Side-chain preferences of a nanobody against a PRC-barrel protein

A lone tryptophan, the only one in the target sequence, lies on a strand within a site that also presents tyrosines, aliphatic side chains and scattered charges. The target is a PRC-barrel domain-containing protein from the TACK group, possibly a single domain of it, and the binder is a 124-residue nanobody.

Target sequence: MSSQEEETRTAYGFSIGDKVITDLGVLGTVEDIIDVQGKPYLLIRWKNKSKGAYGFEEIKRYGIKRAPS

Starting nanobody: QVQLVESGGGLVQAGDSLRLACAASGIPFDFFEVGWFRQAPGKEREYIARISSDGDDTYYADSVKGRYTISRDNAKNTAYLQMNSLKPEDTANYYCAARLYPPGRRRTPLPKYWGQGTQVTVSS

This is the structural model for those sequences.
């Protein structure tokens, strides 16, 4: 297995590259995880090609979870 | 630290143009939508324009549609509002704001980060 996945940054139980889904069924991929004001944000590209940054509050607000593999 | 700094406001005459800029730091700018709001004295803040994180989708309120153009340069972490054919009723404090794209929802949450505002005054 690639050792790069073990070194991939994680936050809130997500890793870079994870497939995710919202509480309304919208699918996306975690492209990066960065700090904003000292807190991690998930940088997610959604299936409609829109991009966004989501911290803890936003993950809860949109019900963002890892998608089943 | 996160900063959004507006510039380009001033006093102009009706019919003039102005270009506002919003310089961002401390956020991954290309993952945030940018909006422009304005607030005239004694009035509620009005949401007047929005541009998607990649610049491909825009929104304008009816009050400014056809006269204002929002744009962004992600390489410079800056968004712009070109305001043409200004009217006295456009007099307001203008604020840029950065907000998160709300996946799958139509209700728009309030912006997460706000600038301090720049005053635009249009005399008749």
């Amino acid at each position: 297995m690639s050792s790069q996945e073990e070194e991939t940054r994680t936050a809130y139980g997500f890793s870079i590259g994870d497939k995710v889904i919202t509480d309304l069924g919208v699918l996306g991929t975690v492209e990066d995880i960065i700090d904003v004001q000292g807190k991690p944000y998930l940088l997610i590209r959604w299936k409609n090609k829109s991009k966004g940054a989501y911290g803890f509050e936003e993950i809860k607000r949109y019900g963002i979870k890892r998608a089943p593999s | 630290q996160v900063q959004l700094v507006e510039s380009g406001g001033g006093l102009v005459q009706a019919g003039d143009s102005l270009r506002l800029a919003c310089a961002a730091s401390g956020i991954p700018f290309d993952f945030f939508e940018v909006g422009w709001f304005r607030q005239a004295p004694g009035k509620e803040r009005e949401y007047i324009a929005r541009i998607s994180s990649d610049g491909d989708d825009t929104y304008y309120a009816d009050s400014v549609k056809g006269r204002y153009t929002i744009s962004r340069d992600n390489a410079k972490n800056t968004a712009y509002l070109q305001m043409n054919s200004l009217k006295p009723e456009d007099t307001a404090n203008y604020y840029c704001a950065a907000r998160l794209y709300p996946p799958g929802r139509r209700r728009t949450p309030l912006p997460k980060y706000w600038g301090q505002g720049t005053q635009v005054t249009v005399s008749s």

All structures and binding changes described here are computed, not measured. Residues are numbered sequentially along each chain, not by an antibody scheme. Every edit is in the binder, and each mutant is built on and compared with the best design so far, called the baseline.

(1) For Pro103→Trp/Gly104→Leu, the short verdict is that binding is likely much worse. In the baseline, Pro103 of CDR3 rests against target Thr22, Trp46, Tyr54 and Tyr62, while Gly104 grazes target Leu24 and Val26. The mutant cannot be placed with confidence. Added bulk may crowd this largely aromatic patch, although neither edit can be singled out.

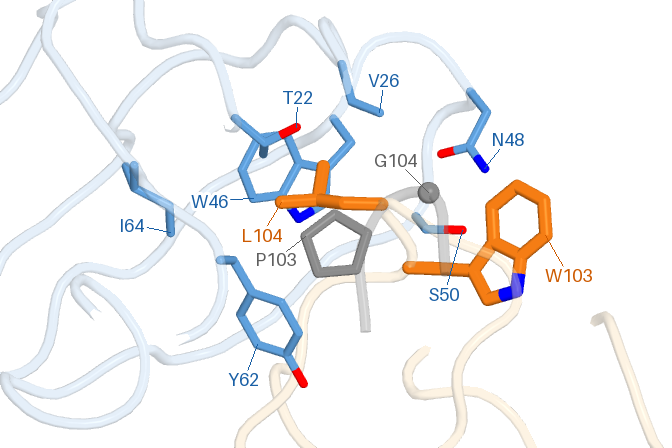
Pro103→Trp/Gly104→Leu is overlaid on the earlier pose near target Thr22, Trp46 and Tyr62, with old side chains gray, new ones orange and target residues blue. Only one of the repeated predictions is pictured each time, with dashes for its possible hydrogen bonds; the text follows the consensus of the predictions, so the two can differ.

(2) When Ser53→Thr/Pro102→Ser is introduced into the baseline, predicted binding improves. Position 53 in CDR2 only brushes target Lys51, before and after. In CDR3, Ser102 keeps the proline's packing against target Tyr62 and adds a hydrogen bond to it. A small hydroxyl beside a tyrosine is a plausible source of the gain, but the edits are not separated. Both are carried forward.

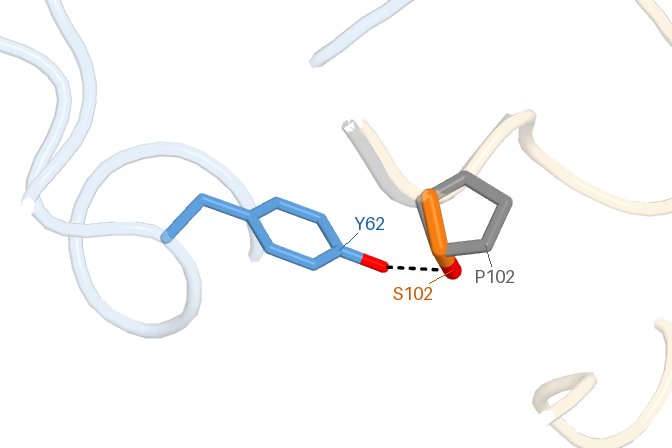
Pro102→Ser is shown beside target Tyr62.

(3) The Arg99→Glu mutant is predicted to bind far more strongly than the baseline. Neither side chain at this CDR3 position makes steady contact with the target, yet the neighbors shift. Binder Leu100 leaves target Ala53 and gains Tyr54 and Tyr62, and binder Tyr101 now leans on target Lys51. The effect appears indirect: reversing one charge in an arginine-rich loop may ease internal repulsion and let the loop settle. Glu99 joins the baseline.

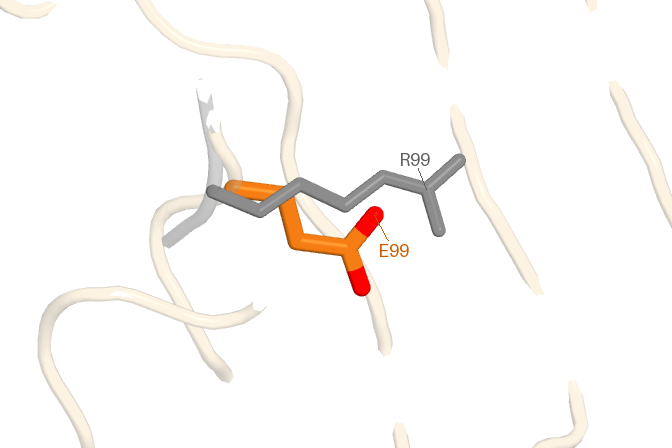
Arg99→Glu is shown, with no target residue close enough to draw.

(4) Carrying Phe32→Tyr/Glu33→Asp, the binder is expected to attach more firmly. In CDR1, the ring at 32 lies against target Ala53 either way, and neither acid at 33 touches the target steadily, so local contacts do not explain the gain. Farther off, binder Arg107 acquires a hydrogen bond to target Ser50, and binder Lys112 exchanges packing on target Tyr41 for a hydrogen bond. Both edits are retained.

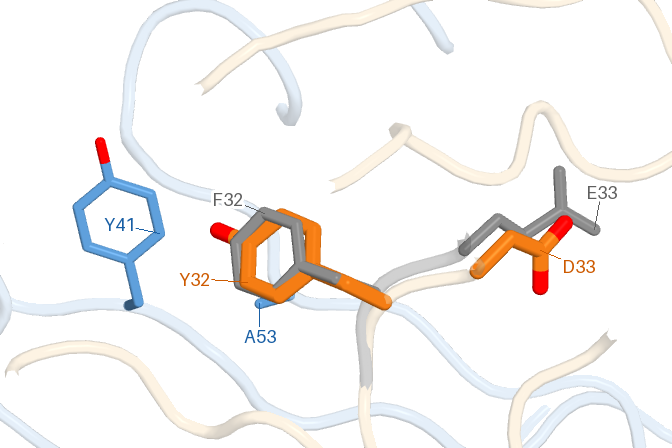
Phe32→Tyr/Glu33→Asp is shown with target Tyr41 and Ala53.

(5) The modelled effect of Tyr101→Leu/Ser102→Ala on binding is strongly detrimental. Leu101 preserves contact with target Ser50 and Lys51 and the backbone hydrogen bond to Tyr54, but loses the tyrosine's packing on Trp46 and hydrogen bond to Asn48. Ala102 still touches target Tyr62 without bonding to it, and binder Arg107 releases Ser50. Each edit removes a hydroxyl, and either could contribute.

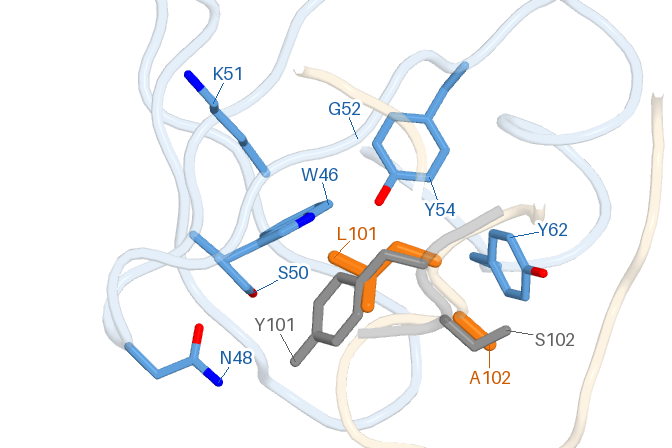
Tyr101→Leu/Ser102→Ala is shown with target Trp46, Asn48, Ser50 and Tyr62.

(6) In brief, Pro103→Ser/Arg107→Ser likely makes binding much worse. The pair removes the proline, which by now also touches target Val26, and the CDR3 arginine that bonds to target Ser50. No reliable pose emerges. Serine is small, so crowding is an unlikely cause; lost nonpolar contact, a looser loop or the missing arginine could each matter.

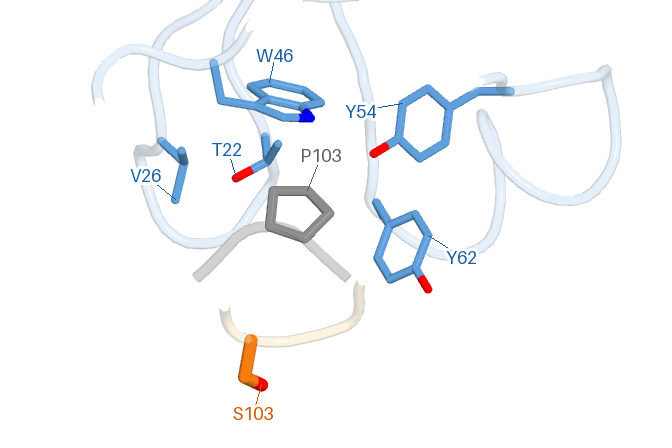
Pro103→Ser is overlaid on the earlier pose among target Thr22, Val26, Trp46, Tyr54 and Tyr62.

(7) When Tyr101→Arg enters the baseline alone, predicted binding is greatly weakened. Like leucine, arginine retains target Ser50, Lys51 and the backbone bond to Tyr54 while giving up Trp46 and Asn48. The link from binder Arg107 to Ser50 also goes. This isolated edit suggests that length and hydrogen-bonding capacity cannot replace a flat ring that meets the tryptophan and presents a hydroxyl to the asparagine.

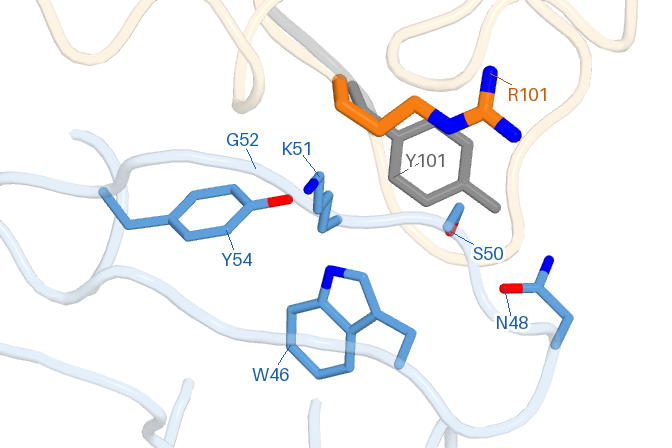
Tyr101→Arg is shown with target Trp46, Asn48, Ser50 and Lys51.

(8) The Ile27→Met/Phe31→Ile mutant is computed to bind far more weakly than the baseline. In CDR1, Met27 loses a marginal touch on target Val36. Phe31 spans target Leu43, Lys51 and Gly52, whereas Ile31 meets Leu43 and Ala53. Binder Pro28, Tyr32 and Leu100 also lose contact with target Leu43, Ala53 and Glu58, respectively. A branched side chain may cover these strands less well than a ring, though the methionine could share responsibility.

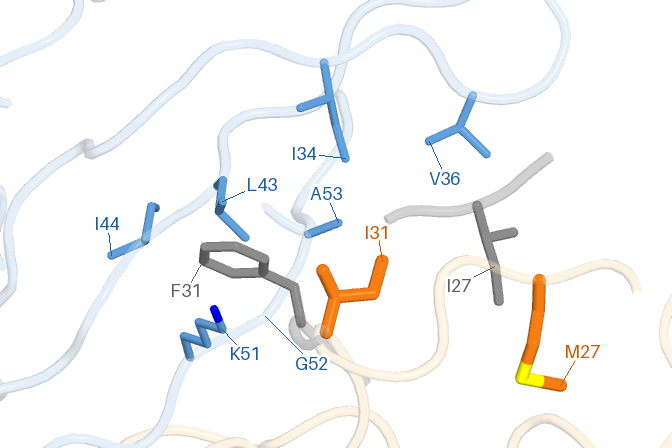
Ile27→Met/Phe31→Ile is shown with target Val36, Leu43, Lys51, Gly52 and Ala53.

(9) With Tyr113→Asn, the binder is predicted to hold the target much less firmly. Tyr113, at the end of CDR3, only skims target Val36, Gln37 and Tyr41, and asparagine makes no steady contact. The changes spread: binder framework residue Val2 leaves target Gln37, Leu100 trades target Tyr62 for Gly52, and Arg107 loses target Ser50. The ring may therefore brace the binder's loop more than it grips the target.

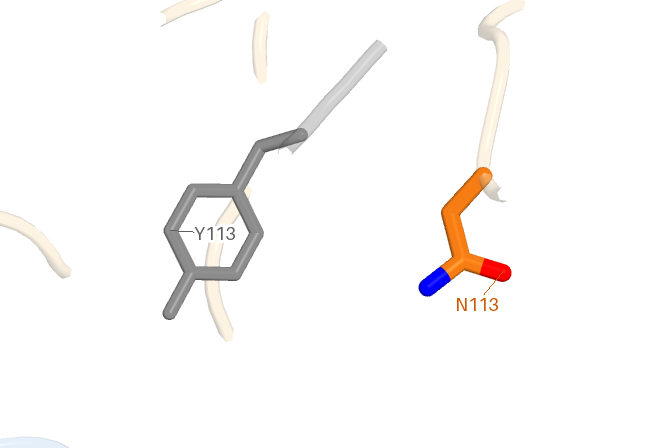
Tyr113→Asn is shown with the old binder laid onto the new pose and no target residue near enough to draw.

(10) The computed effect of Ser102→Ile/Tyr113→Pro is strongly unfavorable. Ile102 contacts target Tyr62 but cannot offer the serine's hydrogen bond, and Pro113 loses the tyrosine's light contacts. Binder Val2 again leaves target Gln37, Leu100 moves from target Tyr62 to Gly52 and Ala53, and Pro103 parts from target Tyr54. Since replacing Tyr113 alone gives a similar disturbance, the cost of isoleucine remains uncertain.

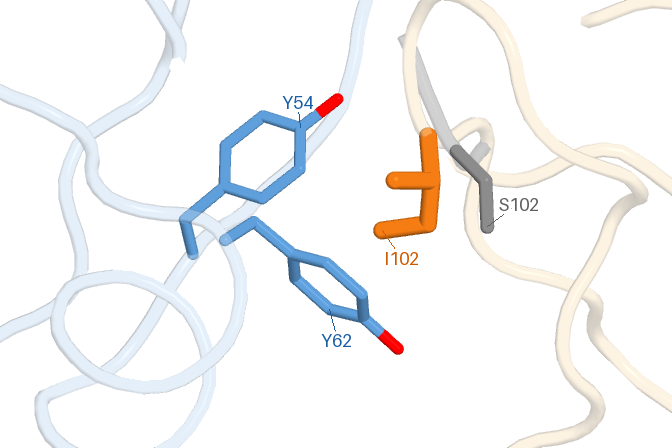
Ser102→Ile is shown with target Tyr54 and Tyr62.

(11) The summary for Phe31→Arg/Tyr101→Phe is that much poorer binding is likely. No trustworthy pose is obtained, so only chemistry can guide interpretation. Arg31 puts a positive charge where the ring lay against target Leu43 and Lys51, and Phe101 lacks the hydroxyl suited to target Asn48. The pairing leaves open whether phenylalanine alone would serve at 101.

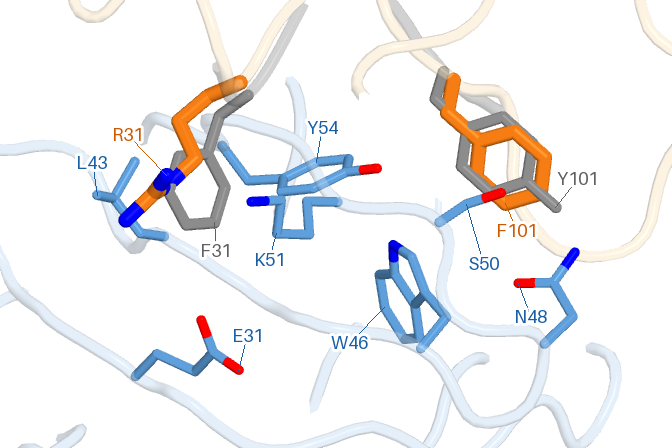
Phe31→Arg/Tyr101→Phe is shown with target Glu31, Leu43, Trp46, Asn48 and Lys51.

(12) Introducing Phe31→Tyr/Tyr32→Pro into the baseline sharply weakens predicted binding. The pose is again uncertain. Tyr31 adds only a hydroxyl to the ring that covers target Leu43, Lys51 and Gly52, whereas Pro32 removes the ring beside target Ala53 and constrains the CDR1 backbone. Proline is the more drastic change, but tyrosine cannot be assumed harmless.

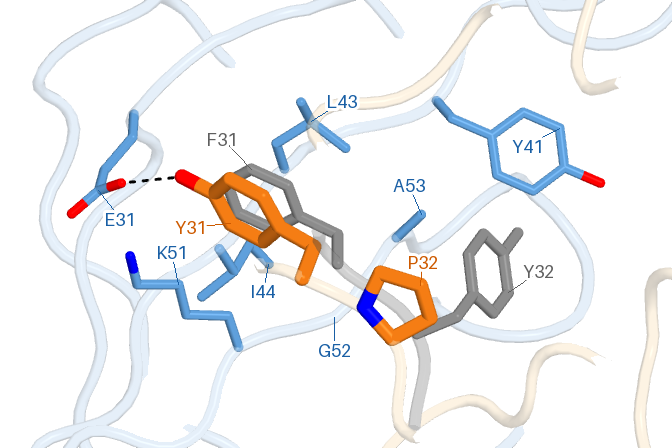
Phe31→Tyr/Tyr32→Pro is shown with target Leu43, Lys51, Gly52 and Ala53.

(13) The Thr53→Tyr/Pro103→Met mutant is expected to bind far more weakly than the baseline. Thr53 now rests against target Lys51, where a tyrosine would need more room. Methionine keeps position 103 nonpolar but lacks the compact rigidity of proline against target Trp46 and its neighbors. With no dependable pose, these remain conjectures about either edit.

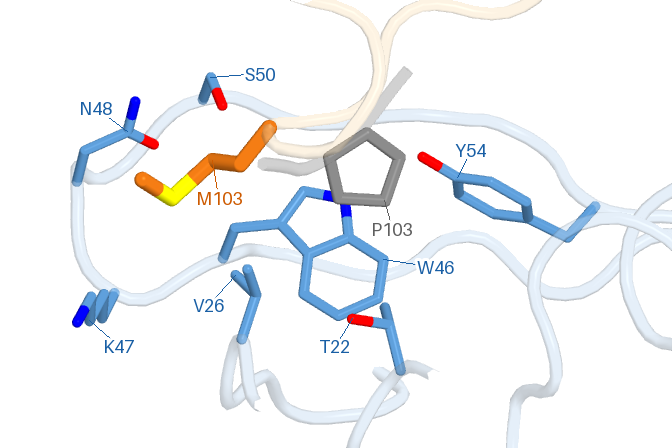
Pro103→Met is shown with target Thr22, Val26, Trp46 and Tyr54.

(14) Bearing Pro28→Ala/Arg105→Asn, the binder attaches much less firmly in the model. Ala28 in CDR1 keeps target Leu43 but no longer reaches Ile34. Asn105 in CDR3 loses the arginine's packing on target Leu24 and Tyr62. Binder Leu100 shifts from target Tyr62 to Gly52, and Arg107 and Lys112 lose their hydrogen bonds to target Ser50 and Tyr41. Both smaller side chains give up nonpolar contact, which may loosen the wider interface.

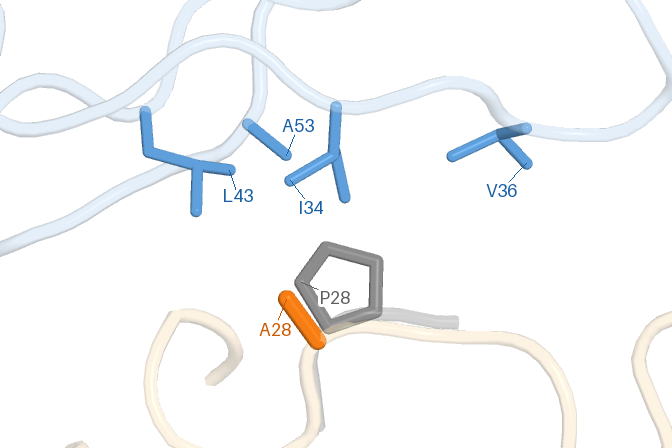
Pro28→Ala is shown with target Ile34, Val36, Leu43 and Ala53.

(15) The predicted effect of Pro103→Glu/Tyr113→Ile is a large loss of binding. The binder adopts a different pose, in which Glu103 abandons target Thr22, Val26 and Trp46, lies against Gly52 and Tyr54, and makes backbone hydrogen bonds with Ala53 and Tyr62. Ile113 has no steady contact. A carboxylate probably suits the proline's niche poorly, although losing Tyr113 is costly by itself.

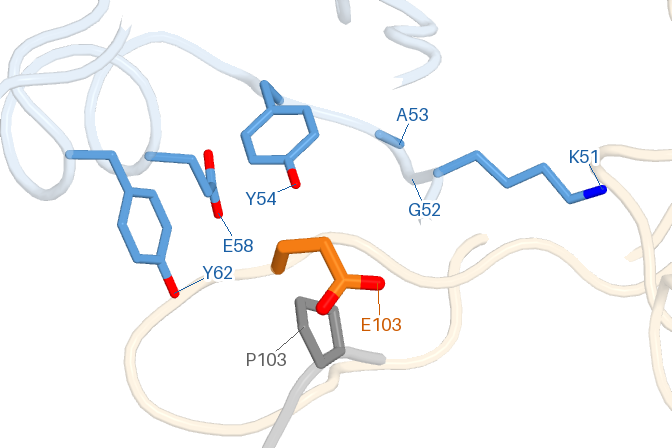
Pro103→Glu is shown near target Gly52, Ala53, Tyr54 and Tyr62, with the old binder laid onto the new pose.

(16) For Asp30→Leu, the upshot is that binding is likely far worse. Asp30 in CDR1 forms a salt bridge with target Lys51, which leucine merely grazes. Binder Val2 loses target Gln37, Leu100 trades target Tyr62 for Gly52, and Arg107 loses target Ser50. A new hydrogen bond from binder Arg105 to the backbone of target Arg61 evidently does not compensate. The charge pair seems to help position the whole binder.

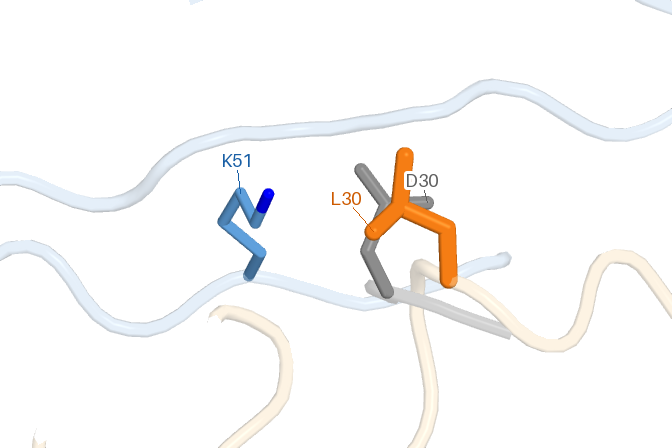
Asp30→Leu is shown beside target Lys51.

The best design overall is mutant 4, which accumulates Phe32→Tyr/Glu33→Asp/Ser53→Thr/Arg99→Glu/Pro102→Ser. It has a confidently modelled interface and is predicted to bind far better than the starting nanobody.

Final nanobody: QVQLVESGGGLVQAGDSLRLACAASGIPFDFYDVGWFRQAPGKEREYIARISTDGDDTYYADSVKGRYTISRDNAKNTAYLQMNSLKPEDTANYYCAAELYSPGRRRTPLPKYWGQGTQVTVSS

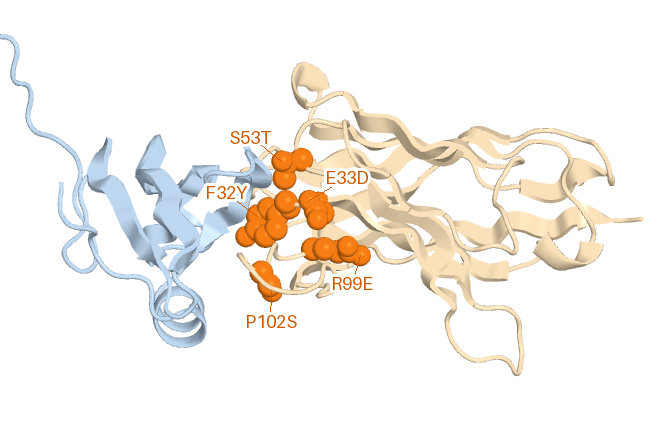
The final complex is shown with the target pale blue, the binder pale orange and side chains that differ from the start as orange spheres.

Against this target, the predictions favor a CDR3 fitted to the aromatic patch: tyrosine at 101 for target Trp46 and Asn48, a small hydroxyl at 102 for Tyr62, and proline at 103 among Trp46, Tyr54 and Tyr62. Binder Leu100 and Arg105 add packing, while Arg107 and Lys112 supply polar links to target Ser50, Tyr41 and Glu58. In CDR1, they favor an acid at 30 opposite target Lys51, with Pro28 and Phe31 covering target Leu43. Glutamate at 99 and tyrosine at 113 are preferred despite making little or no direct contact.

The evidence is clearest at binder positions 30, 99, 101 and 113, where single edits isolate the effect; the other preferences rest on paired edits or contacts alone. The predictions argue against removing the salt bridge, restoring arginine at 99 or giving up the rings at 101 and 113 and, more tentatively, against replacing Phe31 or Pro103.